The target was a DUF4276 family protein.

Target sequence: MNLYFLVEGETERKVYEKWVQYQFPHLKLVERIKDIQSNSYYIVSGGGIPAIIDRIENAFKEIKYHGIFDHFLICLDSEQLPYAVSFRRIADKILEIQNKIDKKHSFKTHIIMQHCCIETWFLGHQKMLRRNLTNSELIKYKKFYDVSQFDPELMEYPPGYLTKASFHLRYLQEMLKEHNMDNKNRQMIYTKNNPFIVIKDAHYLNALKERCETTTHLSSLKYLLDIWHDFGHKV

Starting nanobody (VHH) sequence: QVQLQESGGGLVQAGGSLRLSCKASGITVSSYIMTWYRQAPGKERELVALISKKGERWTVDSVKGRFTISRDNVQNTVYLEMNNLKPEDTAVYYCNAFPERGLPQYWGQGTQVTVSS

A model of the two together, with the target as the first chain:
Amino acid sequence: MNLYFLVEGETERKVYEKWVQYQFPHLKLVERIKDIQSNSYYIVSGGGIPAIIDRIENAFKEIKYHGIFDHFLICLDSEQLPYAVSFRRIADKILEIQNKIDKKHSFKTHIIMQHCCIETWFLGHQKMLRRNLTNSELIKYKKFYDVSQFDPELMEYPPGYLTKASFHLRYLQEMLKEHNMDNKNRQMIYTKNNPFIVIKDAHYLNALKERCETTTHLSSLKYLLDIWHDFGHKV
Amino acid sequence: QVQLQESGGGLVQAGGSLRLSCKASGITVSSYIMTWYRQAPGKERELVALISKKGERWTVDSVKGRFTISRDNVQNTVYLEMNNLKPEDTAVYYCNAFPERGLPQYWGQGTQVTVSS
Repeated sequence: MNLYFLVEGETERKVYEKWVQYQFPHLKLVERIKDIQSNSYYIVSGGGIPAIIDRIENAFKEIKYHGIFDHFLICLDSEQLPYAVSFRRIADKILEIQNKIDKKHSFKTHIIMQHCCIETWFLGHQKMLRRNLTNSELIKYKKFYDVSQFDPELMEYPPGYLTKASFHLRYLQEMLKEHNMDNKNRQMIYTKNNPFIVIKDAHYLNALKERCETTTHLSSLKYLLDIWHDFGHKV
Repeated sequence: QVQLQESGGGLVQAGGSLRLSCKASGITVSSYIMTWYRQAPGKERELVALISKKGERWTVDSVKGRFTISRDNVQNTVYLEMNNLKPEDTAVYYCNAFPERGLPQYWGQGTQVTVSS
């Protein structure tokens, strides 16, 4: 099985690199598309919208040229738009490209909408938000919206933030900071350039899977996990 | 056999109202992302309104506050309520059913809406 990932930025590239490794330990990451063989995956970052939309067509051409990929996964933030709107816009672009390039191909295309951003998914780690908080900003965030009880994908943002994504990032940073202070770890802070704290091992992903299995929360992540489940059950 | 049948289009004066209907057969509308598109002469088809499987509603900014999408699961029908119609709303309106995964999407035949000044 050969996978091609088109992701928004370097955060997603690092996250999907590790998550695919944890989910499919038999797949090998290749850094150059020409080195792709059997049981491999390739990840390229396309930048945000609108730049990534232009790269979808180039990725289609590249996948068809090599002819050995089974799945094309396009991973994007929904940001300020509703999930279904963002999904529909990308689906329309893919259909436009497919009509232009010839519909006959042997690979399947999957749209993965990270609703509203990838940090929203990380807020779903239920045990990471402690019961007894000392961080004054985190106490305010929890009172505004308790991500341990309510679906992070439904969280809006309070006055003082420009976007849902900026608030979700700040909430995640304070949540992880509070947790790490008790573990005597040095200041390992989540940033978009350094997501290591959430991908250092499989435990974070497994906690998110549990949230998806025991609740109706994180439905956009569950969509991805269901696709990956189907990959694991094909011979 | 899957069929989406639009109705309720026609000629209306500016400021008037219309209600479009999309009756589905062969599918259950609550299992799909249901959308209304429109296409004016010489223009590309644009997304106007959407209702998700969970019932979340959305409209494009140009019709916000004037158009409302709704769904009746008993009648298996999707509606577009159009109020305060303007000449720029003149187009063929299409109903669409989109499954997200594993199934084909379906289109209706379209219904003409014409708004006169």

All structures and binding outcomes described here were computed, and none was measured in an experiment.

The first design made the swap T35V in the binder's CDR1 and was disfavored by the calculation. Thr35 had only grazed the target's Arg88, and valine kept no steady contact with the target. The binder's Glu100 also stopped resting against target Phe87. Valine resembles threonine in size but lacks its hydroxyl, so that group may have helped organize nearby side chains. The starting sequence remained the reference, the best design so far and the basis for the next swap.

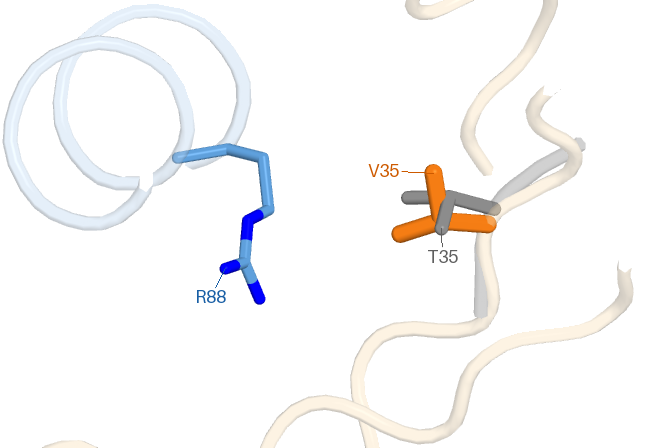
T35V is shown near target Arg88, with the old side chain in gray, the new one in orange and the target residue in blue. Each close-up shows one of several predicted models, with close polar atoms joined by dashes; the description keeps to bonds found in a majority of the models.

Q105V, in CDR3, was predicted to diminish binding sharply. The binder's Gln105 had formed a hydrogen bond with target Arg88, which valine scarcely reached. A short hydrocarbon side chain cannot accept a hydrogen bond from arginine, and the loss of that partnership probably accounted for the penalty.

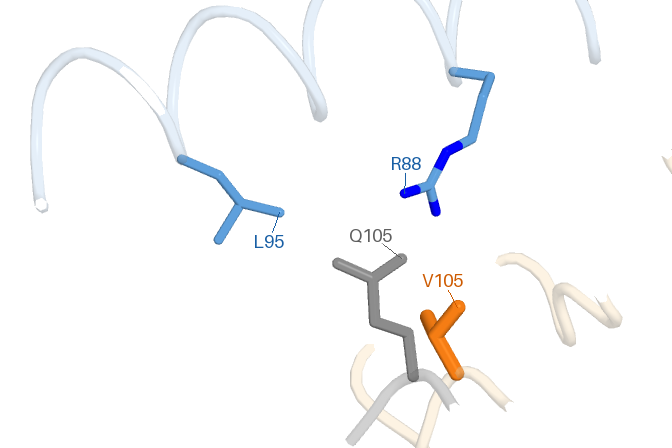
Q105V is shown with target Arg88 and Leu95.

The CDR3 swap R101H left predicted binding about the same and was not kept. Arginine had lain against target Tyr223 and formed a salt bridge with target Asp230. Histidine gave up the salt bridge but stayed against the tyrosine and added a hydrogen bond to it, so one polar interaction may have compensated for the other.

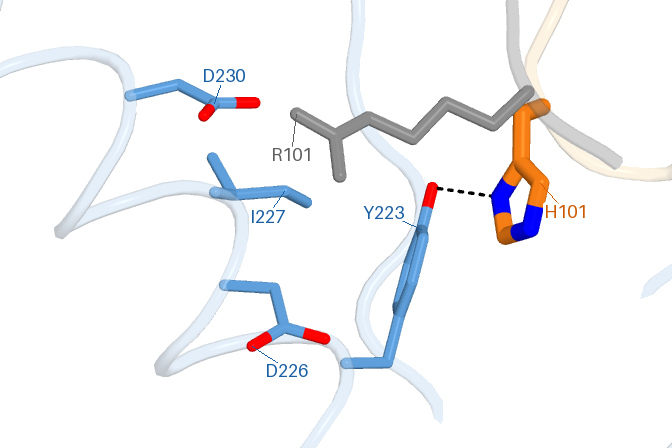
R101H is shown with target Tyr223, Asp226, Ile227 and Asp230.

A design with I33F in CDR1 underperformed in silico. Phenylalanine leaned on target Ala84 just as isoleucine had, and the binder's Glu100 even gained a contact with target Tyr223. These contacts did not explain the decline, although a rigid ring may have fitted the space less comfortably.

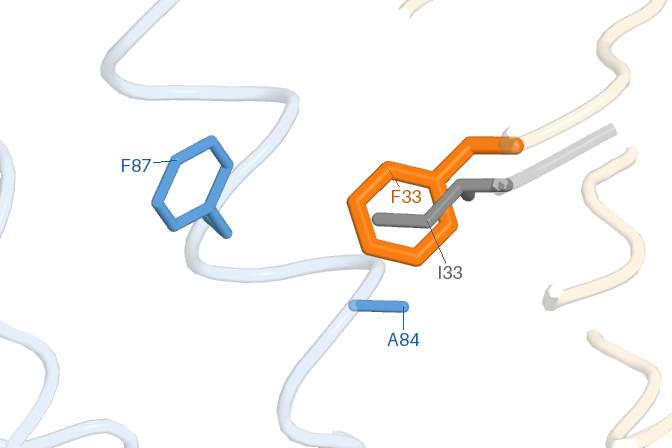
I33F is shown with target Ala84 and Phe87.

F98R, in CDR3, was strongly disfavored by the calculation. The binder's Phe98 had covered a helical patch formed by target Phe87, Arg88 and Ala91. With arginine there, the complex could not be modelled reliably, so no new contacts could be assigned. Plausibly, a positive charge was unwelcome against nonpolar side chains and beside the target's own arginine.

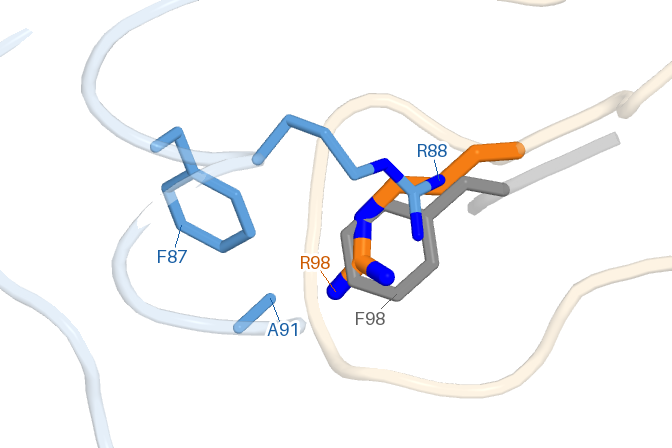
F98R is shown with target Phe87, Arg88 and Ala91.

The calculation was essentially indifferent to S52G in CDR2, and the reference stood. Serine and glycine each made only glancing contact with target Ala84, suggesting that the serine side chain contributed little to recognition.

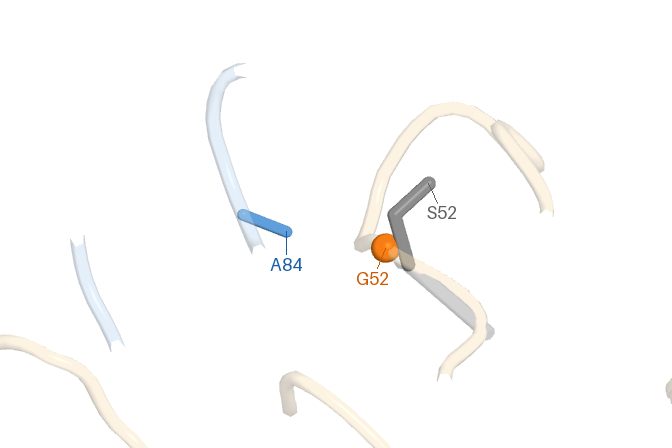
S52G is shown with target Ala84.

I33L was predicted to destabilize the complex. Whereas isoleucine had sat against target Ala84, leucine settled against target Arg88. The two side chains are isomers, so the result pointed to shape: moving the branch farther from the backbone may have spoiled the fit of this CDR1 residue.

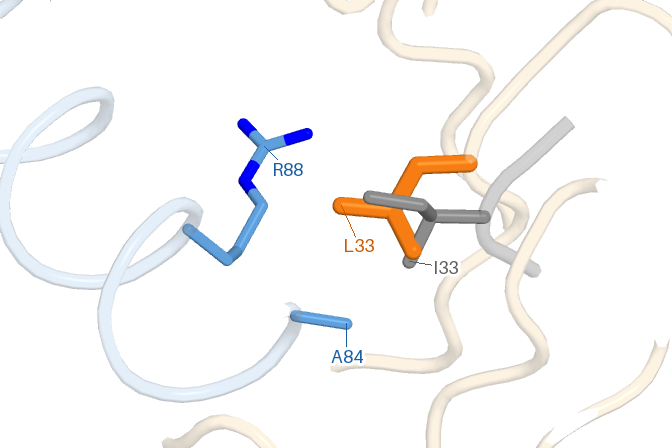
I33L is shown with target Ala84 and Arg88.

F98L was predicted to boost binding greatly, and this design became the reference. Leucine retained the contacts with target Phe87 and Arg88 while giving up the one with Ala91. Elsewhere, the binder's Leu47 came against target Arg88 and its Glu56 against target Pro82. The binder's Arg101 moved its salt bridge from target Asp230 to Asp226, and its Glu100 eased away from target Phe87. Taken with F98R, this suggested that position 98 needed a nonpolar side chain, and that one smaller than phenylalanine let the surrounding surfaces settle together better.

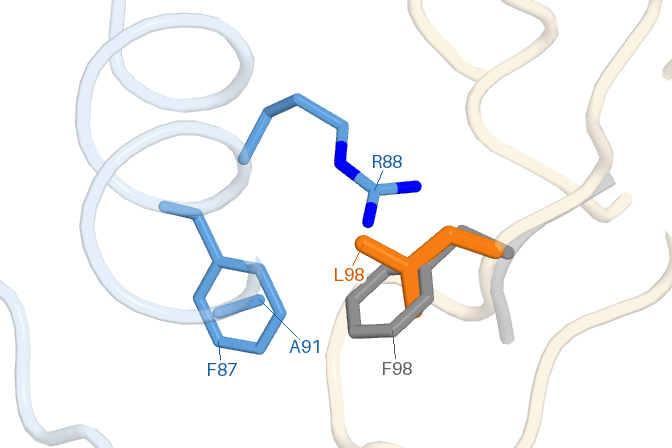
F98L is shown with target Phe87, Arg88 and Ala91.

Built on the Leu98 reference, I33M underperformed in silico by a wide margin. Methionine kept isoleucine's contact with target Ala84 and extended to Phe87 and Arg88. However, the binder's Glu56 parted from target Pro82, its Leu103 parted from target Ala91, and its Arg101 switched from target Asp226 back to Asp230. Broader contact at one position thus seemed to come at the expense of others. Since phenylalanine and leucine had also fared worse, isoleucine's compact, beta-branched shape was probably what suited this site.

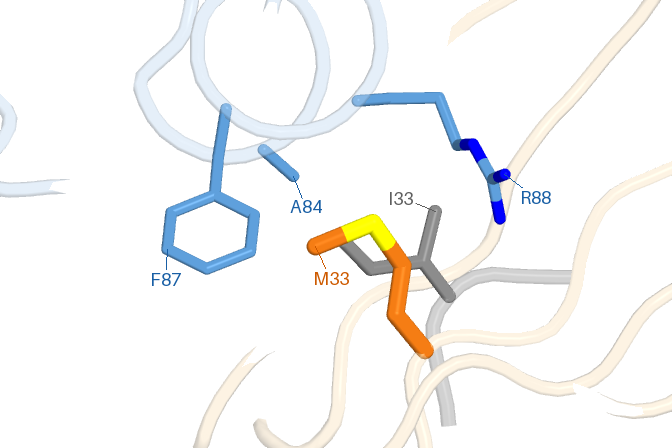
I33M is shown with target Ala84, Phe87 and Arg88.

The CDR3 swap E100M was predicted to stabilize the complex and joined Leu98 in the reference. Glutamate had merely brushed target Tyr83, Ala84 and Phe87. Methionine nestled among target Tyr83, Phe87 and Tyr223, with a backbone hydrogen bond to Tyr223. Next to it, the binder's Arg101 gained contact with target Ile227 and recovered the salt bridge with Asp230. The binder's Ile33 shifted from target Ala84 to Phe87, while its Leu47 and Glu56 lost their contacts with target Arg88 and Pro82, respectively. The gain probably came from seating the loop more closely against the aromatic cluster, which a flexible, nonpolar side chain could readily accommodate.

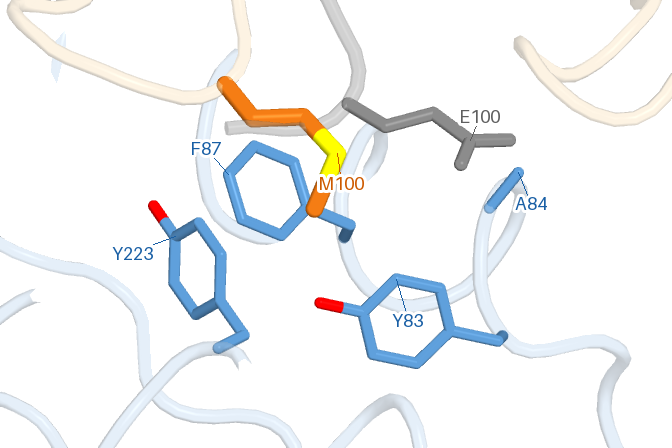
E100M is shown with target Tyr83, Ala84, Phe87 and Tyr223.

P99A, between the two retained CDR3 swaps, was favored by the calculation and was carried forward as well. Proline had made only faint contact with target Phe87, and alanine had no lasting target contact, so direct interactions did not explain the gain. Removing proline's backbone constraint may have let the loop hold its binding conformation with less strain.

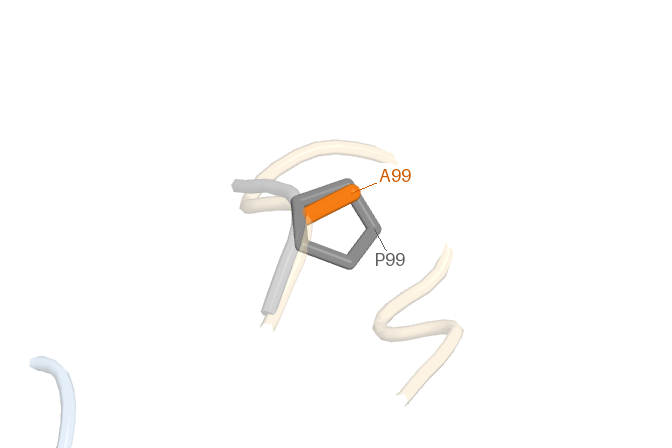
P99A is shown with no target residue close enough to be drawn.

M100E, which restored the original glutamate beside the new Ala99, performed about as well as the reference in silico, and methionine was retained. Like methionine, glutamate lay against target Phe87 and Tyr223 and made the backbone hydrogen bond to Tyr223, but it engaged Tyr83 through a hydrogen bond instead of nonpolar contact. The binder's Arg101 also gained a contact with target Asp226. Methionine's advantage therefore appeared to depend on its neighbor: once proline was gone, either side chain seemed able to seat the loop.

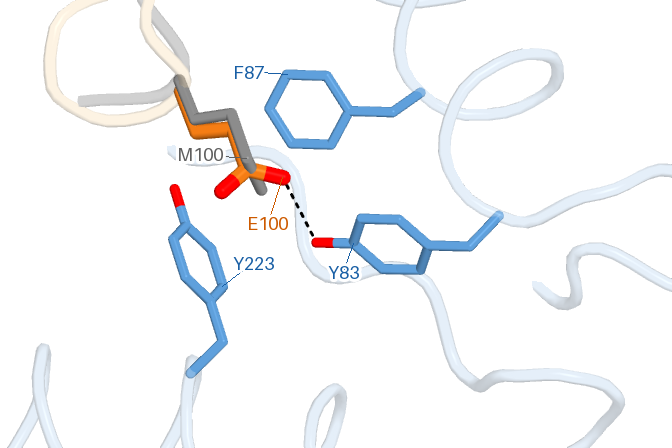
M100E is shown with target Tyr83, Phe87 and Tyr223.

In CDR2, W58L was predicted to diminish binding and was set aside. Tryptophan and leucine both rested on target Pro82 and Val85, so the partners were unchanged. The broad indole ring probably covered this nonpolar patch more fully than leucine could.

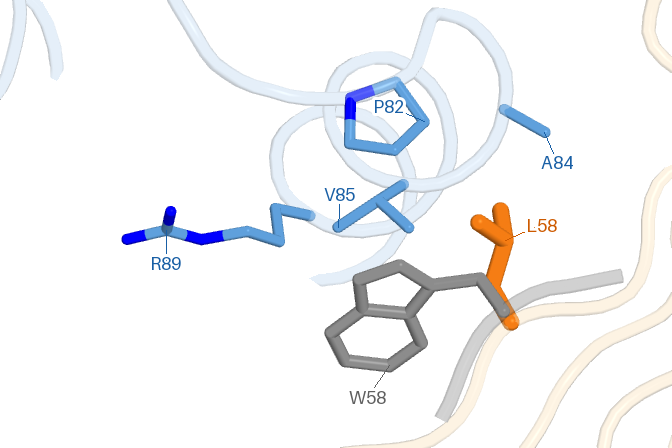
W58L is shown with target Pro82, Ala84, Val85 and Arg89.

L103I, in CDR3, made no appreciable difference to the calculation, and the reference kept leucine. Leu103 had touched target Phe87, Ala91, Ile94 and Ile111. Isoleucine held on to Phe87 and Ile94 and exchanged the others for target Leu95, suggesting that this hydrophobic surface was wide enough to accept either shape.

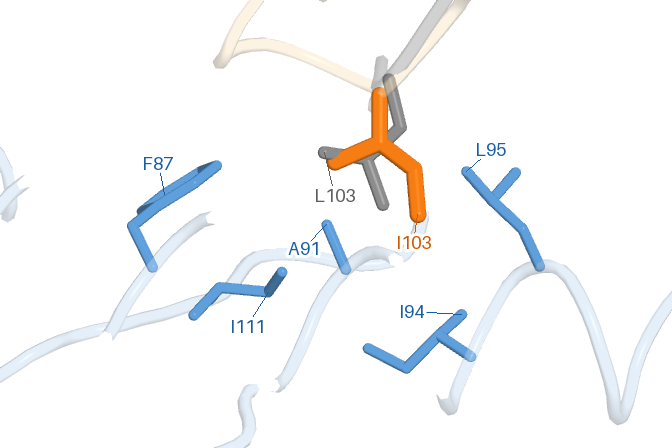
L103I is shown with target Phe87, Ala91, Ile94, Leu95 and Ile111.

The best design overall was F98L/P99A/E100M. It far outperformed the starting nanobody in silico, and its interface was predicted with confidence.

Final sequence: QVQLQESGGGLVQAGGSLRLSCKASGITVSSYIMTWYRQAPGKERELVALISKKGERWTVDSVKGRFTISRDNVQNTVYLEMNNLKPEDTAVYYCNALAMRGLPQYWGQGTQVTVSS

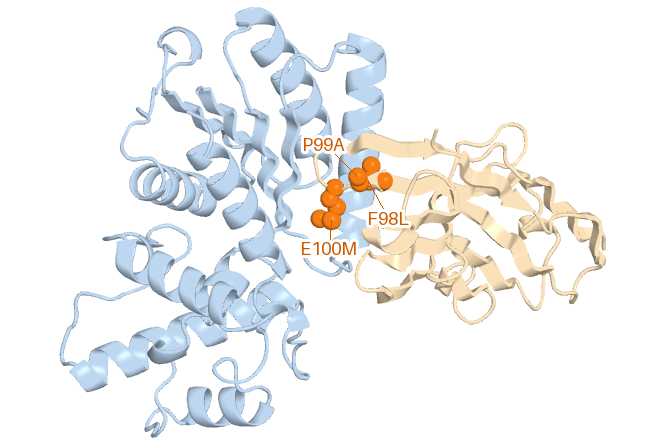
The whole final complex is shown with the target in pale blue, the binder in pale orange and the side chains changed by F98L/P99A/E100M as orange spheres.

Against this target, the predictions favored a binder that gave Arg88 polar partners while covering the nonpolar helical surface around it. The binder's Tyr37, Asn96 and Gln105 all formed hydrogen bonds with that arginine, and Tyr37 also bonded to target Asp92. Of these positions only 105 was varied, and it strongly preferred glutamine to valine. Nonpolar cover came from the binder's compact Ile33, its broad Trp58, its untested Leu50 and especially its Leu98, with leucine or isoleucine serving at position 103.

Toward the target's Tyr83, Phe87 and Tyr223, the predictions favored a CDR3 with alanine rather than proline at 99, after which methionine and glutamate served about equally at 100. The binder's Arg101 reached target Asp230, although histidine had done as well in the starting background, and its Lys54 made an untested hydrogen bond to target Ser219. The changes to avoid, according to the calculation, were arginine or a return to phenylalanine at binder position 98, valine at 35 or 105, leucine at 58, and phenylalanine, leucine or methionine at 33.